Student: The binder covers a surface formed by a helix and its neighbouring loops on the target, a Flavobacteriales protein containing a 2-oxoglutarate dehydrogenase E1 component/KDG C-terminal domain.

The target sequence is: MVHSSVDDFVKGEFNLLIDDNSVSVEDVKSVVFVSGKFYYDILEERERQGRNDVAIVRLEQLFPLPKEHIKSIIKKYKNADDIVWAQEEPINMGAYAHLLINLKESRNFRVAARRFYSATAAGSSARYLKRHKEVIDFIFDKNKNNQIPE

The starting design, a 92-residue minibinder, is: GDVFTFSERLNKDEAVAMYREAYGDDGDEEVPVETLQEFVVALILERMYHEFNHGEDFGFSDYDIDIEVEEDDDDDDKTVEVTMTLTRKDDQ

Tutor: The structures and outcomes we discuss are all computed, with none measured by experiment. The binder's second helix lies against the target's Asn92, Tyr96, Ala97, His98 and Ile101, while a loop and the second strand reach toward the target's Arg107 to Val111. Every residue we name from position 91 upward is the target's, and all lower ones are the binder's.

Student: What's the binding outcome of A42G?

Tutor: A predicted improvement, so it carries forward. Ala42, in the second helix, only grazes the target's Asn92 and Ala97, as does glycine. Ser61 leaves Arg110, but Tyr23 now meets Met93, Glu38 meets Ala97 and Glu46 meets Asn92. Removing the methyl group may let the helix settle closer.

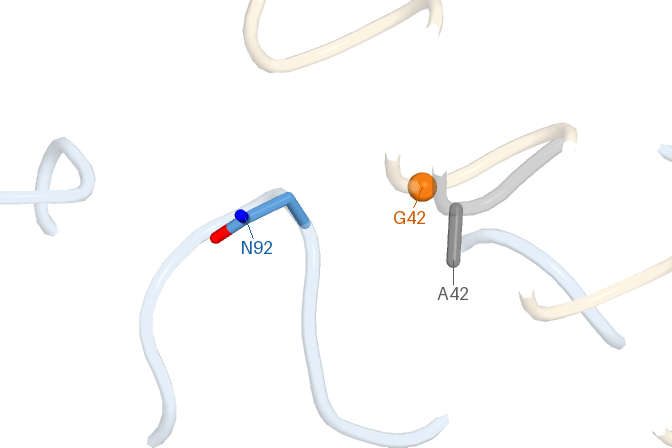
A42G beside the target's Asn92, with the old side chain gray, the new one orange and target residues blue. Only one of the repeated predictions is pictured each time, with dashes for its possible hydrogen bonds; a bond that most other predictions lack is treated as absent in the text.

Student: Say what F60L does to the interaction.

Tutor: It is predicted to tighten it, and this becomes the best design so far. In the loop, Phe60 rests on the target's Tyr96 and Val111, whereas leucine keeps only Tyr96. The contacts don't explain the gain, though a smaller hydrophobic side chain may fit more easily.

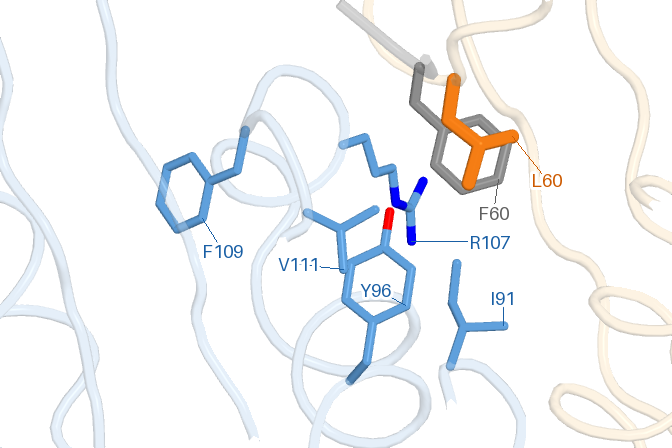
F60L with the target's Ile91, Tyr96 and Val111.

Student: Do Q37F, E56Q and G59N together damage the interface?

Tutor: No, predicted binding holds, and the best design so far stays. Position 37, in the second helix, skims the target's Ile101 either way. In the loop, position 56 trades a backbone hydrogen bond with Gln147 for a light touch on Ile148, and position 59 drifts from Asn146 to Phe138. These contacts seem peripheral.

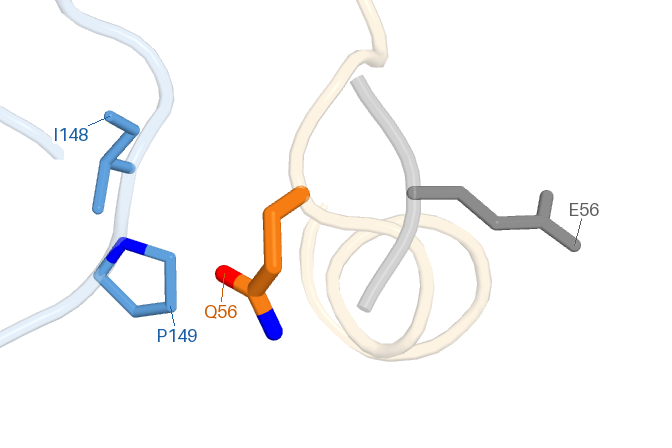
E56Q near the target's Ile148 and Pro149, with the old binder laid onto the new pose.

Student: Do A22I and L45R push affinity up or down?

Tutor: Far down in the prediction, so both are dropped. Ala22, in the first helix, brushes the target's Met93, and Leu45, in the second, nestles against Tyr96 and Leu100. The variant cannot be placed reliably. A charge on that hydrophobic patch is a plausible cause, but the replacements aren't separated.

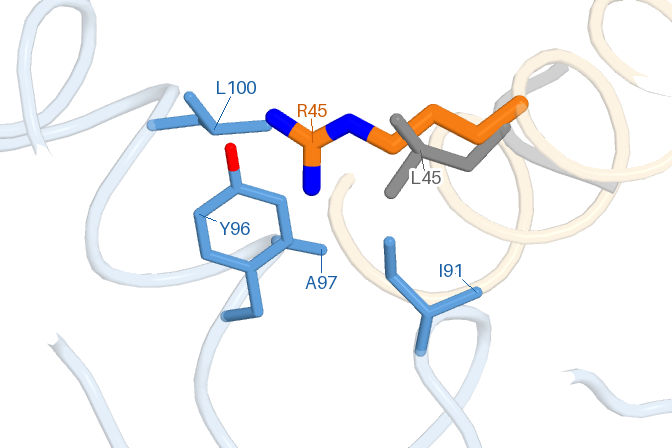
L45R laid onto the earlier pose, with the target's Tyr96, Ala97 and Leu100.

Student: Does the N53D variant bind less well than the best design so far?

Tutor: No, about as well in the model, and it isn't adopted. Asn53, in the loop, lightly touches the target's Arg115 and Gln147. Aspartate leans on Pro149 without forming a salt bridge to the arginine, and Leu45 loses Leu100.

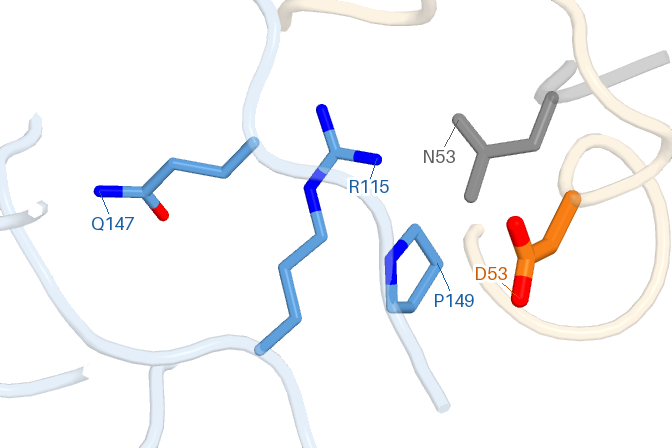
N53D with the target's Arg115, Gln147 and Pro149.

Student: What comes of Y23E with I65Y?

Tutor: A large predicted reduction, so neither stays. Position 23, in the first helix, still meets the target's Met93. In the second strand, Tyr65 keeps isoleucine's contact with Arg107, adding a backbone hydrogen bond there and packing against Leu100. The contacts don't account for the loss, although glutamate may be a poorer partner for methionine than an aromatic ring.

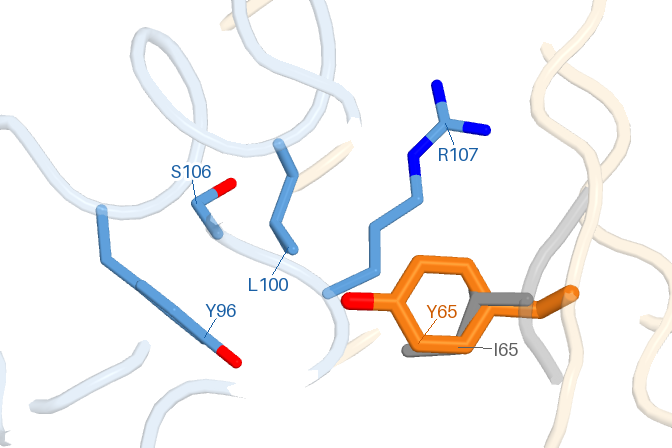
I65Y with the target's Tyr96, Leu100 and Arg107.

Student: What does A22L do to the interaction?

Tutor: Nothing notable is predicted, and Ala22 remains. Leucine turns a glancing contact with the target's Met93 into real packing, to no evident benefit. The position tolerates some bulk, which adds to the suspicion that L45R drove the earlier loss.

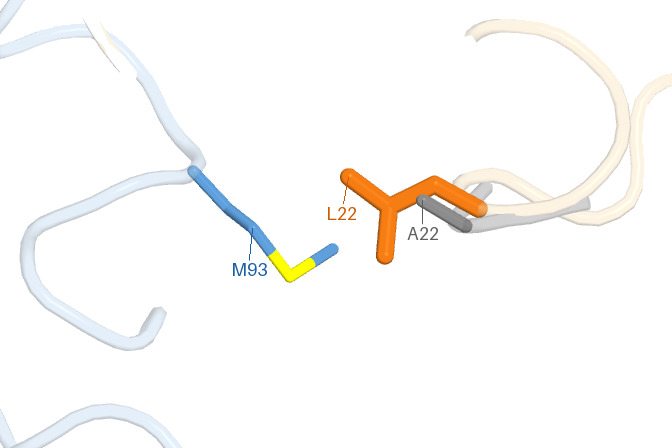
A22L beside the target's Met93.

Student: Would F58H with L60A harm the interface?

Tutor: Yes, binding is expected to suffer, and both are discarded. Loop position 58 exchanges a backbone hydrogen bond with the target's Asn146 for packing on Ile148. Ala60 scarcely reaches Tyr96, which leucine sits against. Alanine may be too short, though either replacement could be responsible.

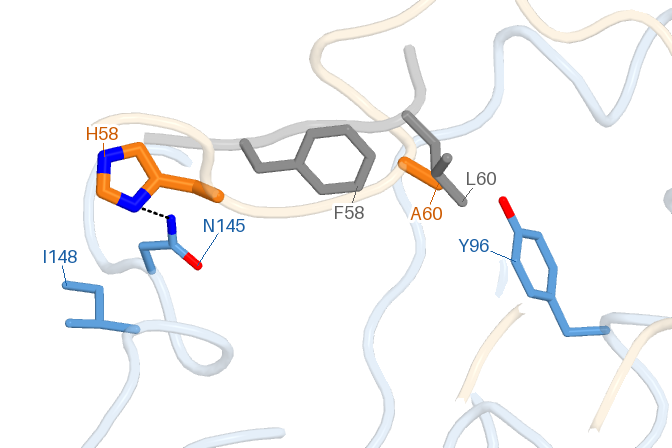
F58H and L60A with the target's Tyr96, Asn145 and Ile148.

Student: Which way do V41Y, E46D and K89Q move affinity?

Tutor: Steeply down, by prediction, so none is kept. In the second helix, Val41 fits against the target's Ala97 and Ile101, while Glu46 hydrogen-bonds to Asn92 and lies on Phe116. Lys89, in a loop, hydrogen-bonds to Asn108. The variant has no dependable bound structure. Tyrosine could crowd the helix and the shorter polar residues could fall short of their partners, but we can't apportion blame.

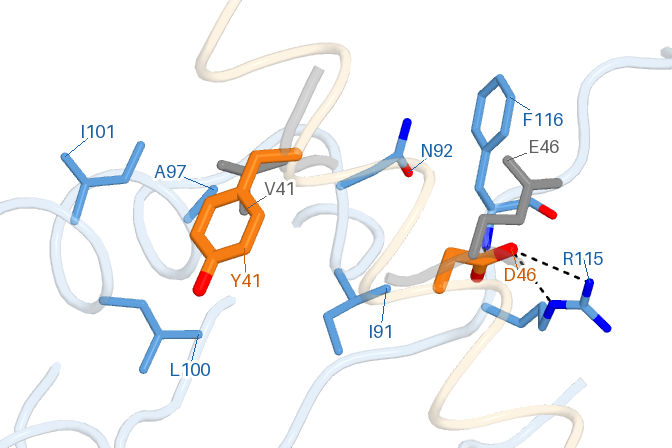
V41Y and E46D with the target's Asn92, Ala97, Ile101 and Phe116.

Student: Does M84E bind less well than the best design so far?

Tutor: Yes, far less well in the model, so methionine stays. Met84, in the third strand, only brushes the target's Leu100, and glutamate makes no lasting contact. Asp66 gains a salt bridge to Arg107 while Ile65 loses its packing there. Perhaps methionine supports the binder's hydrophobic interior, where a charge would be costly.

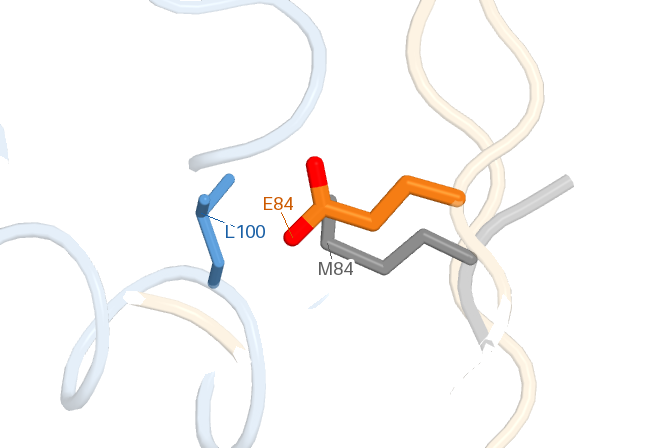
M84E near the target's Leu100.

Student: What's the outcome of Y23T?

Tutor: A predicted reduction, and tyrosine is retained. Threonine loses the target's Met93, and the binder shifts. Leu60 gains Ile91 and Val111, and Ile67 a backbone hydrogen bond to Arg107, but Leu45 leaves Tyr96 and Leu100, and Tyr49 leaves Ile91. The ring at position 23 may help keep the second helix seated.

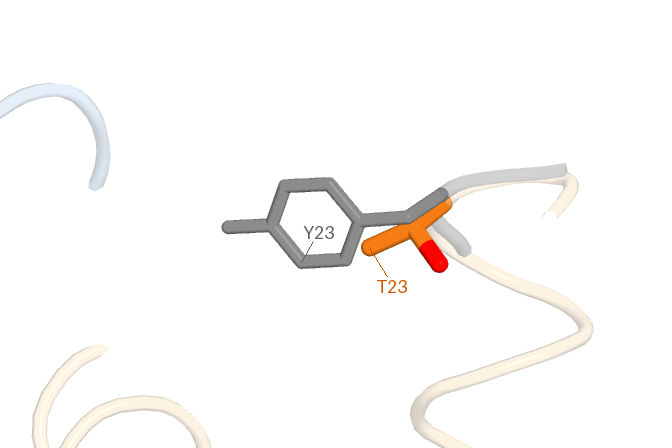
Y23T with the old binder laid onto the new pose, and no target residue close enough to draw.

Student: Tell me what S61N and V69I do to the interaction.

Tutor: They are predicted to tighten it, and both carry forward. Ser61, in the loop, just skims the target's Asn108 and Phe109, whereas asparagine lies against Arg110 and hydrogen-bonds to the backbone of Val111. In the second strand, Ile69 reaches Ile101, which valine does not. Leu45 loses Leu100, but the added reach of either replacement could outweigh that.

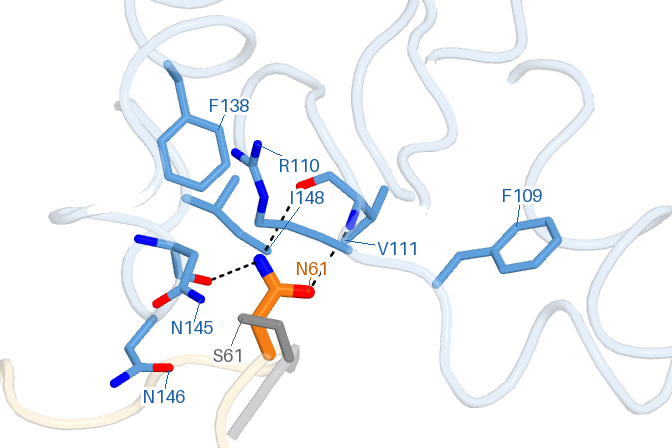
S61N with the target's Phe109, Arg110 and Val111, and the old binder laid onto the new pose.

Student: Do S7T, N11T and I65V damage the interface?

Tutor: No, they benefit predicted binding, and all join the best design so far. Positions 7 and 11, in the first strand, stay clear of the target. Ile65 only grazes Tyr96, Leu100 and Arg107, while valine settles on Arg107. Leu45 gives up Asn92 and regains Leu100, Leu60 also reaches Leu100, and Asn61 meets Asn108. Valine may allow a closer fit, or the threonines may steady their strand.

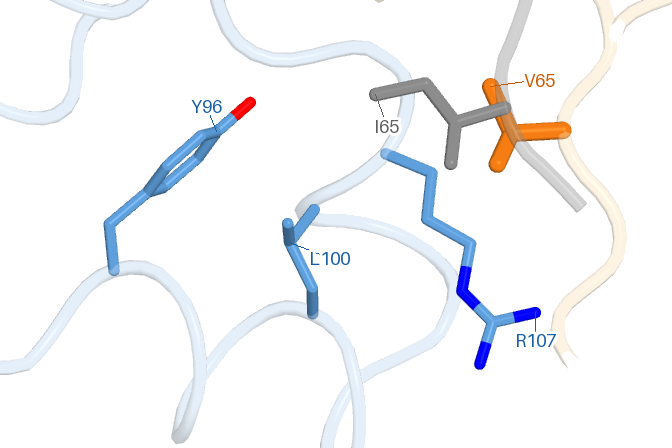
I65V with the target's Tyr96, Leu100 and Arg107.

Student: Do Q37E and E38S send affinity up or down?

Tutor: Sharply down in the prediction, so both are dropped. Position 37 still skims the target's Ile101. Glu38, in the second helix, lies along Ala97, His98 and Ile101 and hydrogen-bonds to His98, but serine keeps only Ala97. Asn61 also loses Phe109. Shortening position 38 is the likelier cause, though it isn't isolated.

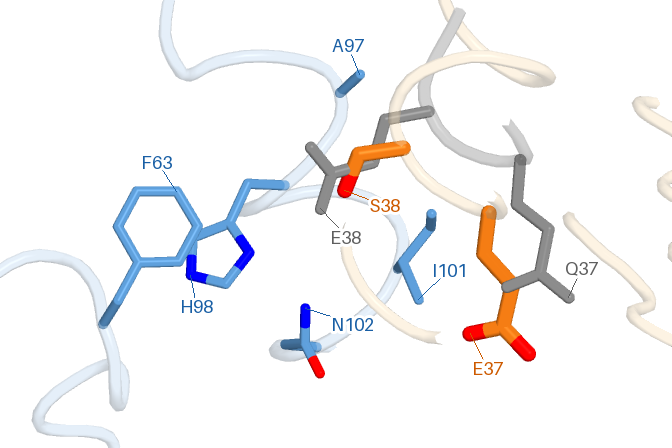
Q37E and E38S with the target's Ala97, His98 and Ile101.

Student: Does the variant with Q37S, E38Y and Y49T bind less well than the best design so far?

Tutor: Yes, much less well by prediction, and it is set aside. No trustworthy pose emerges. Gln37 hardly touches the target, but Glu38 supplies the hydrogen bond to His98, and Tyr49, further along the helix, covers Ile91. The replacements may unsettle both ends of the helix's contact surface.

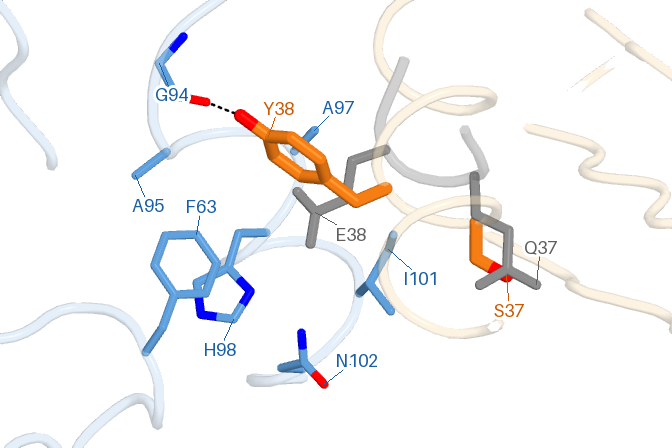
Q37S and E38Y with the target's Ala97, His98 and Ile101.

Student: What results from V41I, L60P and D66S?

Tutor: A predicted reduction, so none carries forward. Ile41 keeps valine's contacts with the target's Ala97 and Ile101. Pro60 holds Tyr96 but swaps Leu100 for Ile91, and strand position 66 loses its faint touch on Arg107. The binder shifts, gaining contacts at Asn92 and the Val111 backbone, while Leu45 leaves Leu100, Tyr49 leaves Ile91 and Asn61 leaves Asn108. Proline may be reshaping the loop.

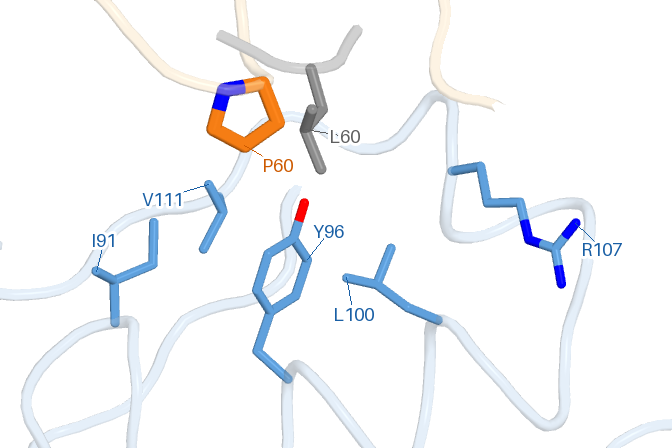
L60P with the target's Ile91, Tyr96 and Leu100.

Student: Say what V41P, N53T and L60I do to the interaction.

Tutor: They are predicted to loosen it greatly, and all are discarded. Val41 normally meets the target's Ala97 and Ile101, Asn53 meets Gln147, and Leu60 meets Tyr96 and Leu100, but this variant's placement is too uncertain to read. Proline tends to break helices, making V41P my main suspect.

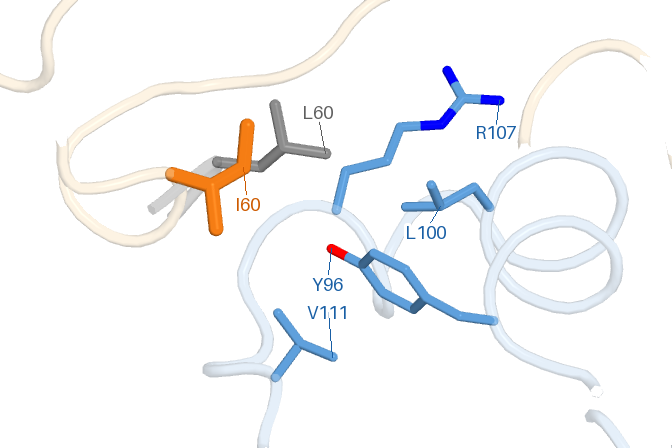
L60I laid onto the earlier pose, with the target's Tyr96 and Leu100.

Student: Do N53K and G59Q hurt the interface?

Tutor: No, predicted binding holds, and the best design so far is unchanged. Position 53 moves from the target's Gln147 to Pro149, bringing a positive charge near Arg115. Gln59 reaches Phe138, where glycine has no lasting contact, and Leu45 regains Asn92. The added packing may offset the repulsion, or neither may matter much.

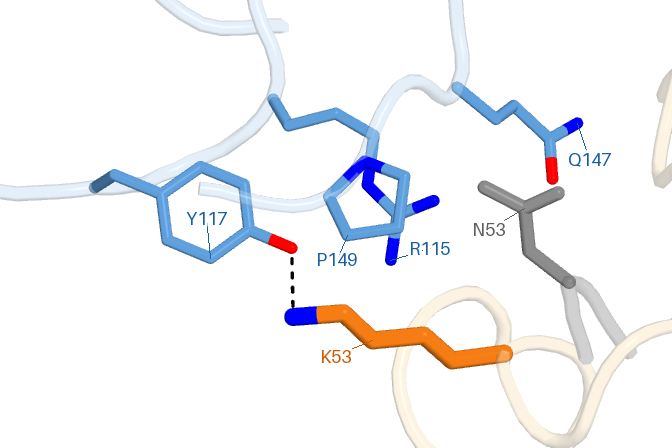
N53K with the target's Arg115, Gln147 and Pro149.

Student: Which design is best overall?

Tutor: The one carrying S7T, N11T, A42G, F60L, S61N, I65V and V69I. It is predicted to bind far better than the starting design, with a confidently modelled interface.

Its sequence is: GDVFTFTERLTKDEAVAMYREAYGDDGDEEVPVETLQEFVVGLILERMYHEFNHGEDFGLNDYDVDIEIEEDDDDDDKTVEVTMTLTRKDDQ

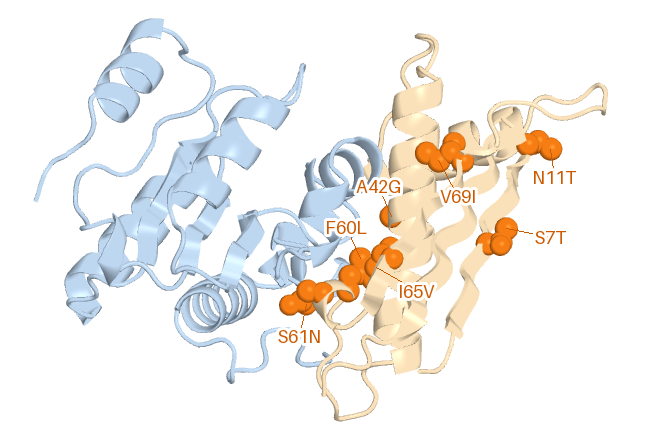
The final complex, with the target pale blue, the binder pale orange and side chains that differ from the start as orange spheres.

Student: So what does this target want from a binder?

Tutor: The predictions favor moderately sized hydrophobic side chains on the target's helix: Leu45 and Leu60 against Tyr96 and Leu100, Val41 and Ile69 against Ile101, and Val65 and Ile67 beside Arg107. They favor glycine at binder position 42, with Tyr23 on the target's Met93 and Tyr49 on Ile91. Around that patch, polar residues need reach: Glu38 to His98, Glu46 to Asn92, Lys89 to Asn108, and Asn61 to the stretch from Asn108 to Arg110. Positions 53 and 59 appear tolerant.

The clearest things to avoid are glutamate at position 84 and threonine at 23. Designs with a charge at 45, tyrosine or proline at 41, alanine or proline at 60, or a replaced Glu38 also fare poorly in the predictions, though each carries other replacements that may share the blame.